# Fitting a helical minibinder to ExbD

The starting design is a 71-residue, three-helix minibinder that lies against a helical stretch of its target, the biopolymer transporter ExbD from Sphingomonadales.

Target sequence: MKKTIMPGFLFGSAALLTSCLREGQDAAQLVLNVKRDGGGCRVMLQGERVTSERLMEIGRQAKTRRAIVLHDKETPYKCIGGAVFTLQRAGINRVDVAVWDES

Starting design: DNNDFDEDADKFLKFLKKTYKRYVKKYGMGEKAALMAIIIRKIEKGENAGIDERLFELMLREVRFVVRENQ

A model of the two together, with the target as the first chain:
């Protein structure tokens, strides 16, 4: 055990960690993209669409307590509020909001 | 299925209104209460966030403890 940190073992361990790290290039925070979707809201977590229930589950299991919610200028306030509310209910207590328009 | 976050948005609005009333009763009208009222109005009107996210970000930072307190 103390002798066997092999490259192959790290690949195997990476597979276990990939469930939460592959999309998070900075594992220190959750990155959400929130957009209008017709009359509703689309929430993407690190490139994958999530439901509110899935986001709650991921947030509760996340090591970080920080998230950033990215939105564009056409994103309704309600969608941003819903995403933030879900994150905070999951225990993510440092939620920042920013416009994502390359600026 | 995409209405899932619409329900969360409605719950957020309901929660924010309840929290706003509690906050004003306990602390009076101040900066945090004013920010909550502004966001409540914008959500009720169906407004988009636009490109001026600084007001919304400031609001979320200022009411973050209120949301946490009332979970």
């Amino acid at each position: 055990m103390k002798k066997t940190i092999m490259p192959g073992f790290l690949f195997g361990s990476a597979a276990l960690l990939t469930s939460c790290l592959r999309e998070g290039q900075d594992a220190a925070q959750l990155v959400l993209n929130v957009k209008r979707d017709g009359g509703g809201c689309r929430v993407m977590l690190q490139g994958e669409r999530v439901t509110s229930e899935r986001l709650m589950e991921i947030g509760r299991q996340a090591k970080t307590r920080r998230a950033i919610v990215l939105h564009d200028k056409e994103t309704p306030y309600k969608c941003i509020g819903g995403a933030v509310f879900t994150l905070q209910r999951a225990g993510i207590n440092r939620v920042d909001v920013a416009v994502w328009d390359e600026s | 299925d995409n209405n899932d976050f619409d329900e969360d948005a409605d719950k957020f609005l309901k929660f924010l209104k309840k929290t706003y009333k509690r906050y004003v009763k306990k602390y009076g009208m101040g900066e945090k209460a004013a920010l909550m009222a502004i966001i409540i109005r914008k959500i009720e009107k169906g407004e988009n966030a636009g490109i001026d996210e600084r007001l919304f970000e400031l609001m979320l930072r200022e009411v973050r403890f209120v949301v946490r307190e009332n979970q």

The binder's first helix rests F5 near target V43 and L55, and F12 and F15 on target F85. Its second helix leans on target Y77, the following loop makes backbone hydrogen bonds along target K73 to Y77, and the third helix covers target I80, V84 and V97.

All structures and binding effects here are a model's predictions, and none has been measured. Each trial mutates the binder and is compared with the incumbent, the best design so far.

## The binder's helices and connecting loop

Q: Trial 1 combines D8E and V67F. D8 hydrogen-bonds to target S52 and T86, and V67 rests on target Q88. What do larger side chains do?

A: Predicted affinity increases, and both mutations enter the incumbent. E8 keeps the T86 bond, packs against target S52 and G82, and forms a salt bridge with target R89, which F67 also touches. Extra reach plausibly helps, though either mutation could be responsible.

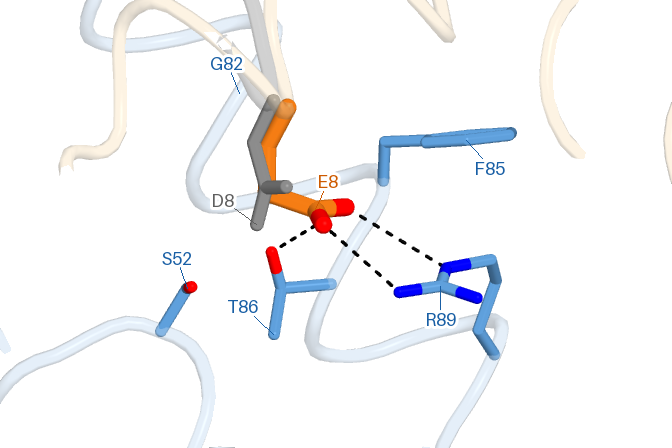
D8E beside target S52, T86 and R89, with the old side chain gray, the new one orange and target residues blue. Throughout, dashed lines are the polar contacts of just the one model drawn; the discussion ignores those that don't recur across predictions.

Q: Trial 2 makes G50A and R64A. G50 shares a backbone hydrogen bond with target K73, while R64 grazes target Q88, N93 and V95. How does alanine fare?

A: Predicted affinity decreases. A50 touches K73 without that bond, A64 only brushes Q88, and binder F67 leaves target R89. The loop may need glycine's flexibility, but the lost arginine could matter too.

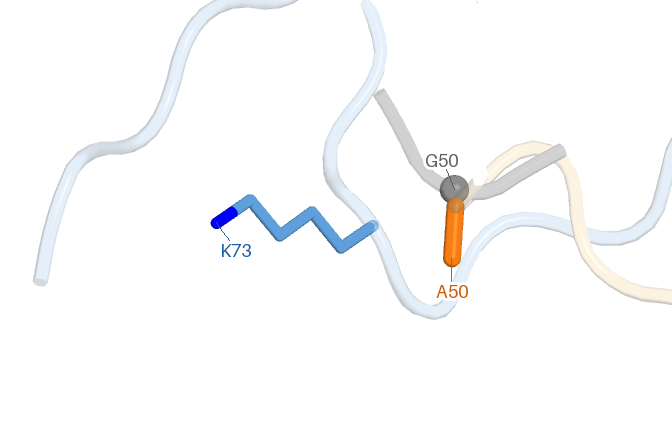
G50A next to target K73.

Q: What about D4S with F67V in trial 3? D4 now only skims target S52, while F67 lies against target Q88 and R89.

A: Predicted affinity holds about steady, so the incumbent stays. S4 hydrogen-bonds to S52, and V67 has no stable contact. A gain and a loss may cancel.

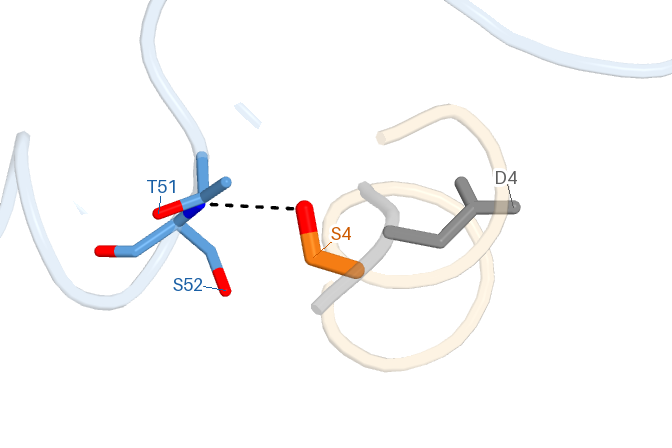
D4S near target T51 and S52.

Q: Trial 4 pairs D4S with I43V. D4 skims target S52, and I43 sits on target Y77 and K78. What happens?

A: There is little change in predicted affinity, and neither mutation is kept. S4 hardly touches S52, while the shorter V43 reaches only K78.

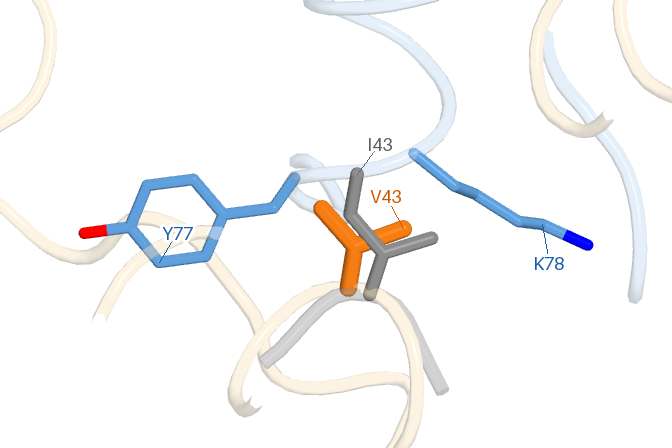
I43V alongside target Y77 and K78.

## The loop and the start of helix 1

Q: Trial 5 tests A49P alone. A49 packs on target Y77 and makes a backbone hydrogen bond with target T75. What does proline do here?

A: It decreases predicted affinity. P49 contacts target H71, Y77 and I80, but the T75 bond disappears, as does the one between binder G50 and target K73. Proline has no backbone NH and restricts the chain, which probably disrupts this pairing.

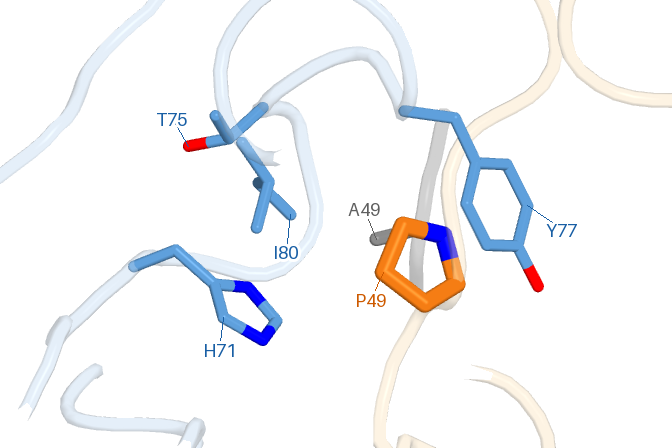
A49P among target H71, T75, Y77 and I80.

Q: Trial 6 brings E8D and G50E. E8 engages target S52, G82, T86 and R89, and G50 bonds to the backbone of target K73. What follows?

A: Predicted affinity decreases sharply. D8 hydrogen-bonds to S52 and T86 but misses R89, and E50 loses the K73 bond, merely grazing target Y77. Both losses may contribute.

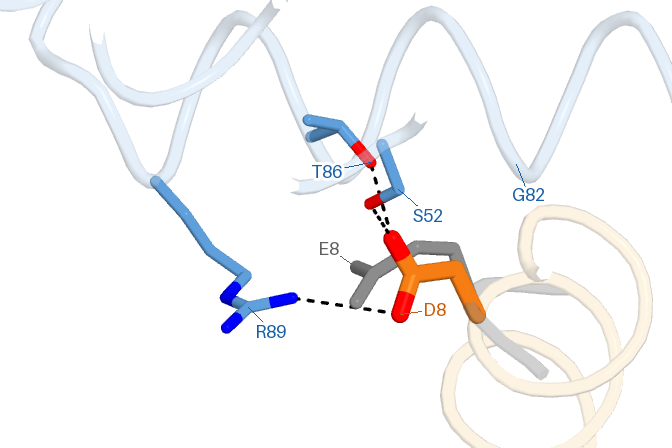
E8D near target S52, T86 and R89, with the old binder laid onto the new pose.

Q: Trial 7 introduces D4Y and K11W. D4 skims target S52, and K11 rests on target F85, near the like charge of target R89. How do aromatics fare?

A: The pair decreases predicted affinity. Y4 reaches target R49, V50 and T51, and W11 stays on F85. However, binder D6 loses its salt bridge to target K78, and binder E8 trades its bond with target T86 for one with S52. The bulk may unsettle helix 1.

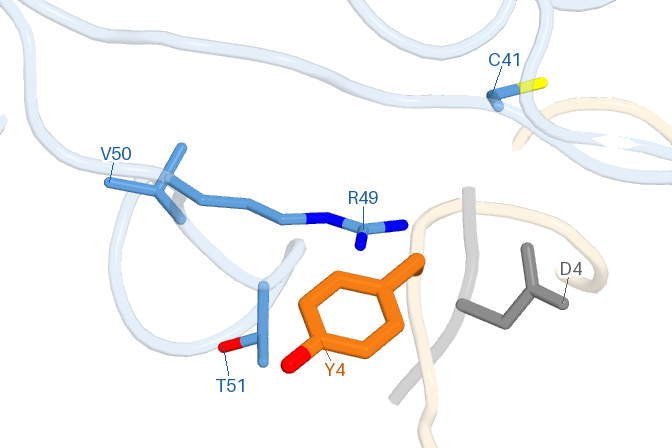
D4Y with target R49, V50 and T51.

## Around target Y77, R89 and V97

Q: Trial 8 makes I39S and E57K, where neither old residue has a steady target contact in the incumbent. Does it matter?

A: Predicted affinity increases, and both are carried forward. K57 packs on target V97 and hydrogen-bonds to its backbone, while S39 has no lasting contact. Binder N48 also gains bonds to the backbone of target T75 and Y77. Removing a negative charge near target D96 may help, although E57K is not tested alone.

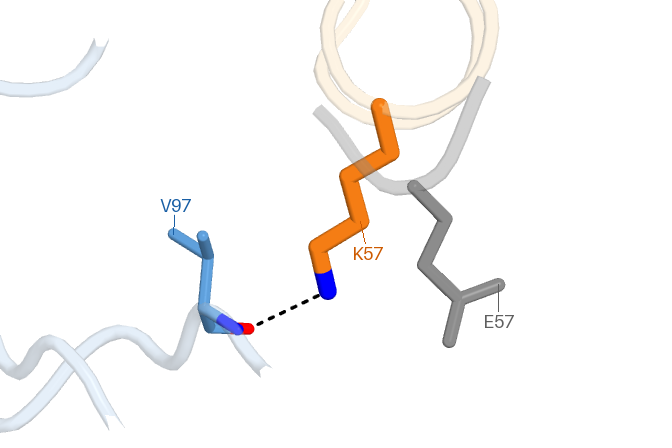
E57K beside target V97.

Q: Trial 9 combines I43K and N48Q. I43 covers target Y77 and K78, while N48 holds the backbone of target T75 and Y77. What is the result?

A: Predicted affinity decreases steeply, and the binder cannot be placed reliably, so its new contacts are unknown. Lysine might repel K78, and glutamine might be too long for asparagine's hydrogen bonds.

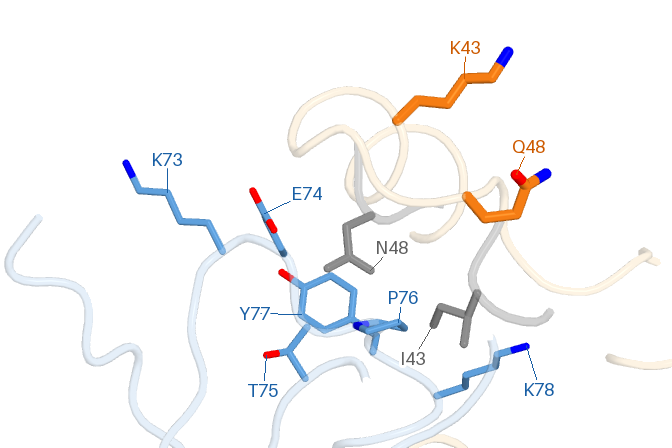
N48Q and I43K near target T75, Y77 and K78, with the variant laid onto the earlier design's pose.

Q: Trial 10 tries E8N and I51V. E8 makes the salt bridge to target R89, and I51 touches target Y77. How do these shorter residues compare?

A: They decrease predicted affinity. V51 still meets Y77, and N8 hydrogen-bonds to target S52, T86 and R89. A neutral amide cannot form a salt bridge, which may explain part of the drop.

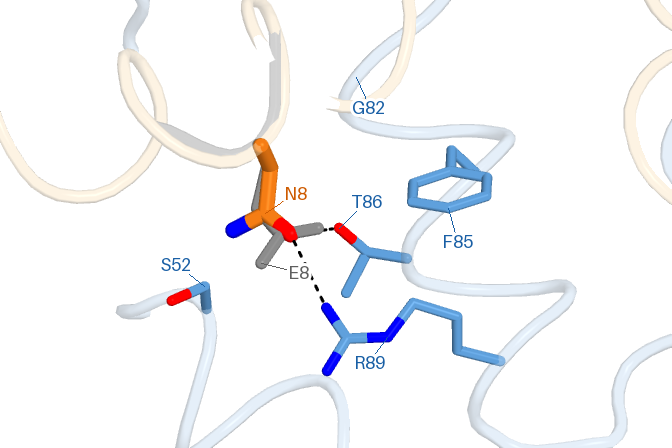
E8N among target S52, T86 and R89.

Q: Trial 11 makes F5I and K57Y. F5 nestles against target V43, T51, S52 and L55, and K57 holds target V97. What changes?

A: Predicted affinity is roughly unchanged, and the incumbent stands. I5 contacts target C41, V43 and S52, while Y57 stays on V97 and hydrogen-bonds to target H71. The new contacts may compensate for those lost.

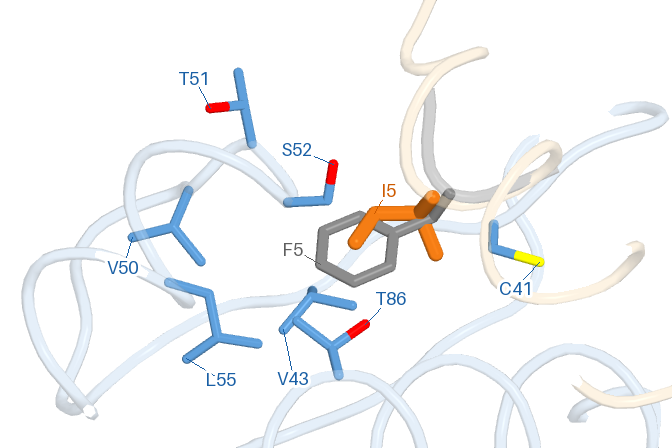
F5I near target C41, V43, S52 and L55.

Q: Trial 12 pairs E8K with E53D. E8 bonds to target T86 and R89, whereas E53 brushes target H71, Y77 and V99. What is the effect?

A: A large decrease in predicted affinity comes with a shifted pose. K8 touches target S52 and G82 but loses both bonds, and D53 has no stable contact. Placing a positive charge near R89 is the likelier cause.

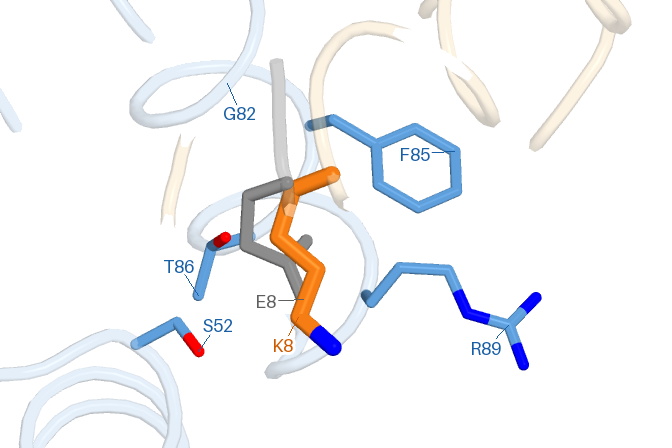
E8K by target S52, G82, T86 and R89.

Q: Trial 13 enlarges helix 3 residues with F56W and L60F. F56 sits on target Y77 and I80, and L60 on target V84. How do they fit?

A: Predicted affinity decreases. W56 meets target Y77 and V97, and F60 moves to I80 and V97. Binder N48 loses its bonds to target T75 and Y77, suggesting that the larger rings displace the loop.

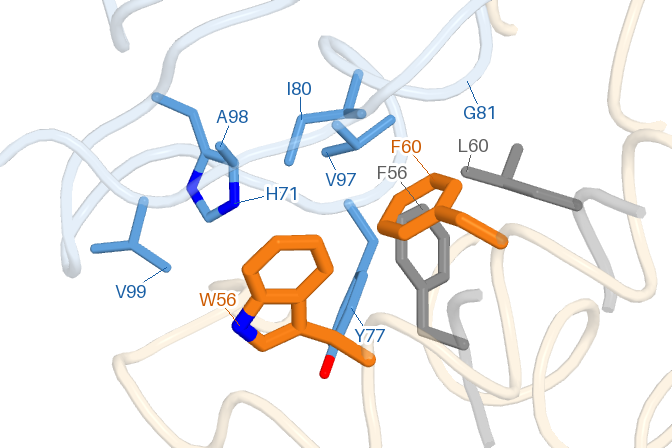
F56W and L60F against target Y77, I80 and V97.

## The outer ends of helices 1 and 3

Q: Trial 14 tests D4S by itself. In this incumbent, D4 packs on target T51 and hydrogen-bonds to target S52. What does serine do?

A: It increases predicted affinity and joins the incumbent. S4 only grazes S52, while binder F5 gains target V50. The contacts do not readily explain this, though shedding a negative charge near target E53 may help. In trials 3 and 4, the partner mutations or the different background may have masked the benefit.

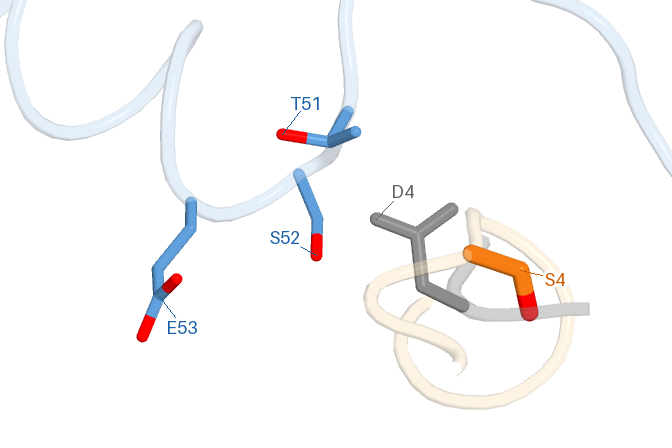
D4S near target T51, S52 and E53.

Q: Trial 15 makes S4A and E8D. S4 skims target S52, and E8 packs on target S52, G82 and T86 while pairing with R89. What happens?

A: Predicted affinity decreases. A4 brushes target T51 and S52. D8 keeps the salt bridge this time but loses the packing, and binder F5 leaves target V50 and T86. Glutamate's length may matter alongside its charge, though S4A could share the blame.

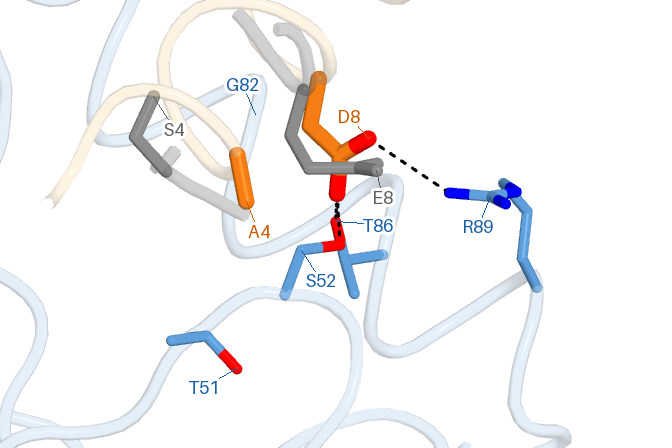
E8D and S4A with target T51, S52, T86 and R89.

Q: Trial 16 is D6Y alone. D6 hydrogen-bonds to the backbone of target C41. How does a ring compare?

A: Predicted affinity decreases greatly. Y6 spreads over target G39, G40, C41, K78 and C79, but the pose shifts, and binder F5 and E8 lose their packing and hydrogen bond, respectively, with target T86. The ring probably pushes helix 1 out of position.

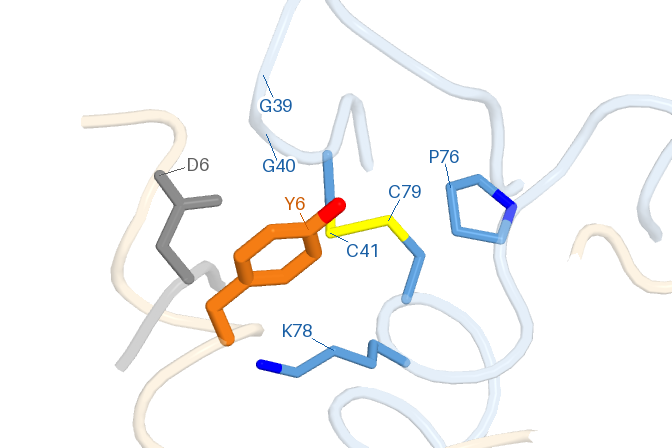
D6Y among target G39, G40, C41, K78 and C79.

Q: Trial 17 combines L58F and R68E. L58 has no steady target contact, and R68 grazes target Q88. What do they change?

A: Predicted affinity increases, and both are kept. F58 makes no stable contact, E68 brushes target N93, and binder K57 regains its packing on target V97. These small differences leave the gain unexplained.

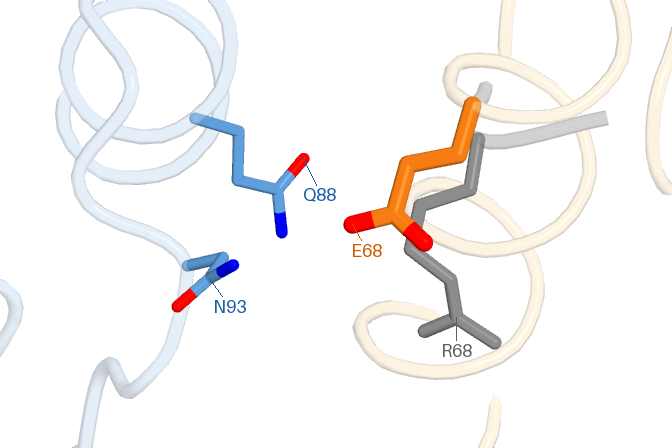
R68E near target Q88 and N93.

## What ExbD asks of a binder

Trial 17 gives the best design, carrying D4S, D8E, I39S, E57K, L58F, V67F and R68E. Its predicted affinity is far above that of the starting design, and its interface is modelled with confidence.

Final design: DNNSFDEEADKFLKFLKKTYKRYVKKYGMGEKAALMAISIRKIEKGENAGIDERLFKFMLREVRFVFEENQ

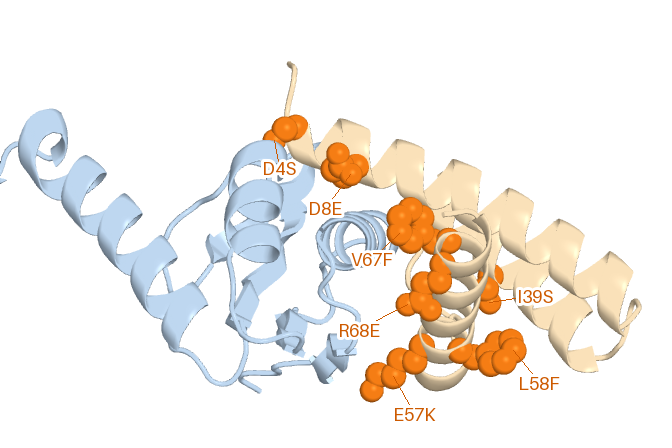
The final complex, with the target pale blue, the binder pale orange and side chains that differ from the start as orange spheres.

The predictions favor a hydrophobic core of contacts: binder F5 on target V43 and L55, F12 and F15 on target F85, I43 and F56 on target Y77, and L60 on target V84. Around it, they favor glutamate at binder position 8 to reach target T86 and R89, a small serine at 4, and aspartate at 6 by the backbone of target C41. Binder N48 holds the target's backbone around T75 and Y77, K57 meets target V97, and F67 covers target F85 and R89.

The clearest things to avoid are tyrosine at binder position 6 and proline at 49. With less certainty, since they come from paired mutations, the predictions also disfavor replacing E8 or G50, combining I43K with N48Q, and adding bulk at 4 and 11 or at 56 and 60. On this surface, extra contact seems to help only when the existing hydrogen bonds and pose are largely preserved.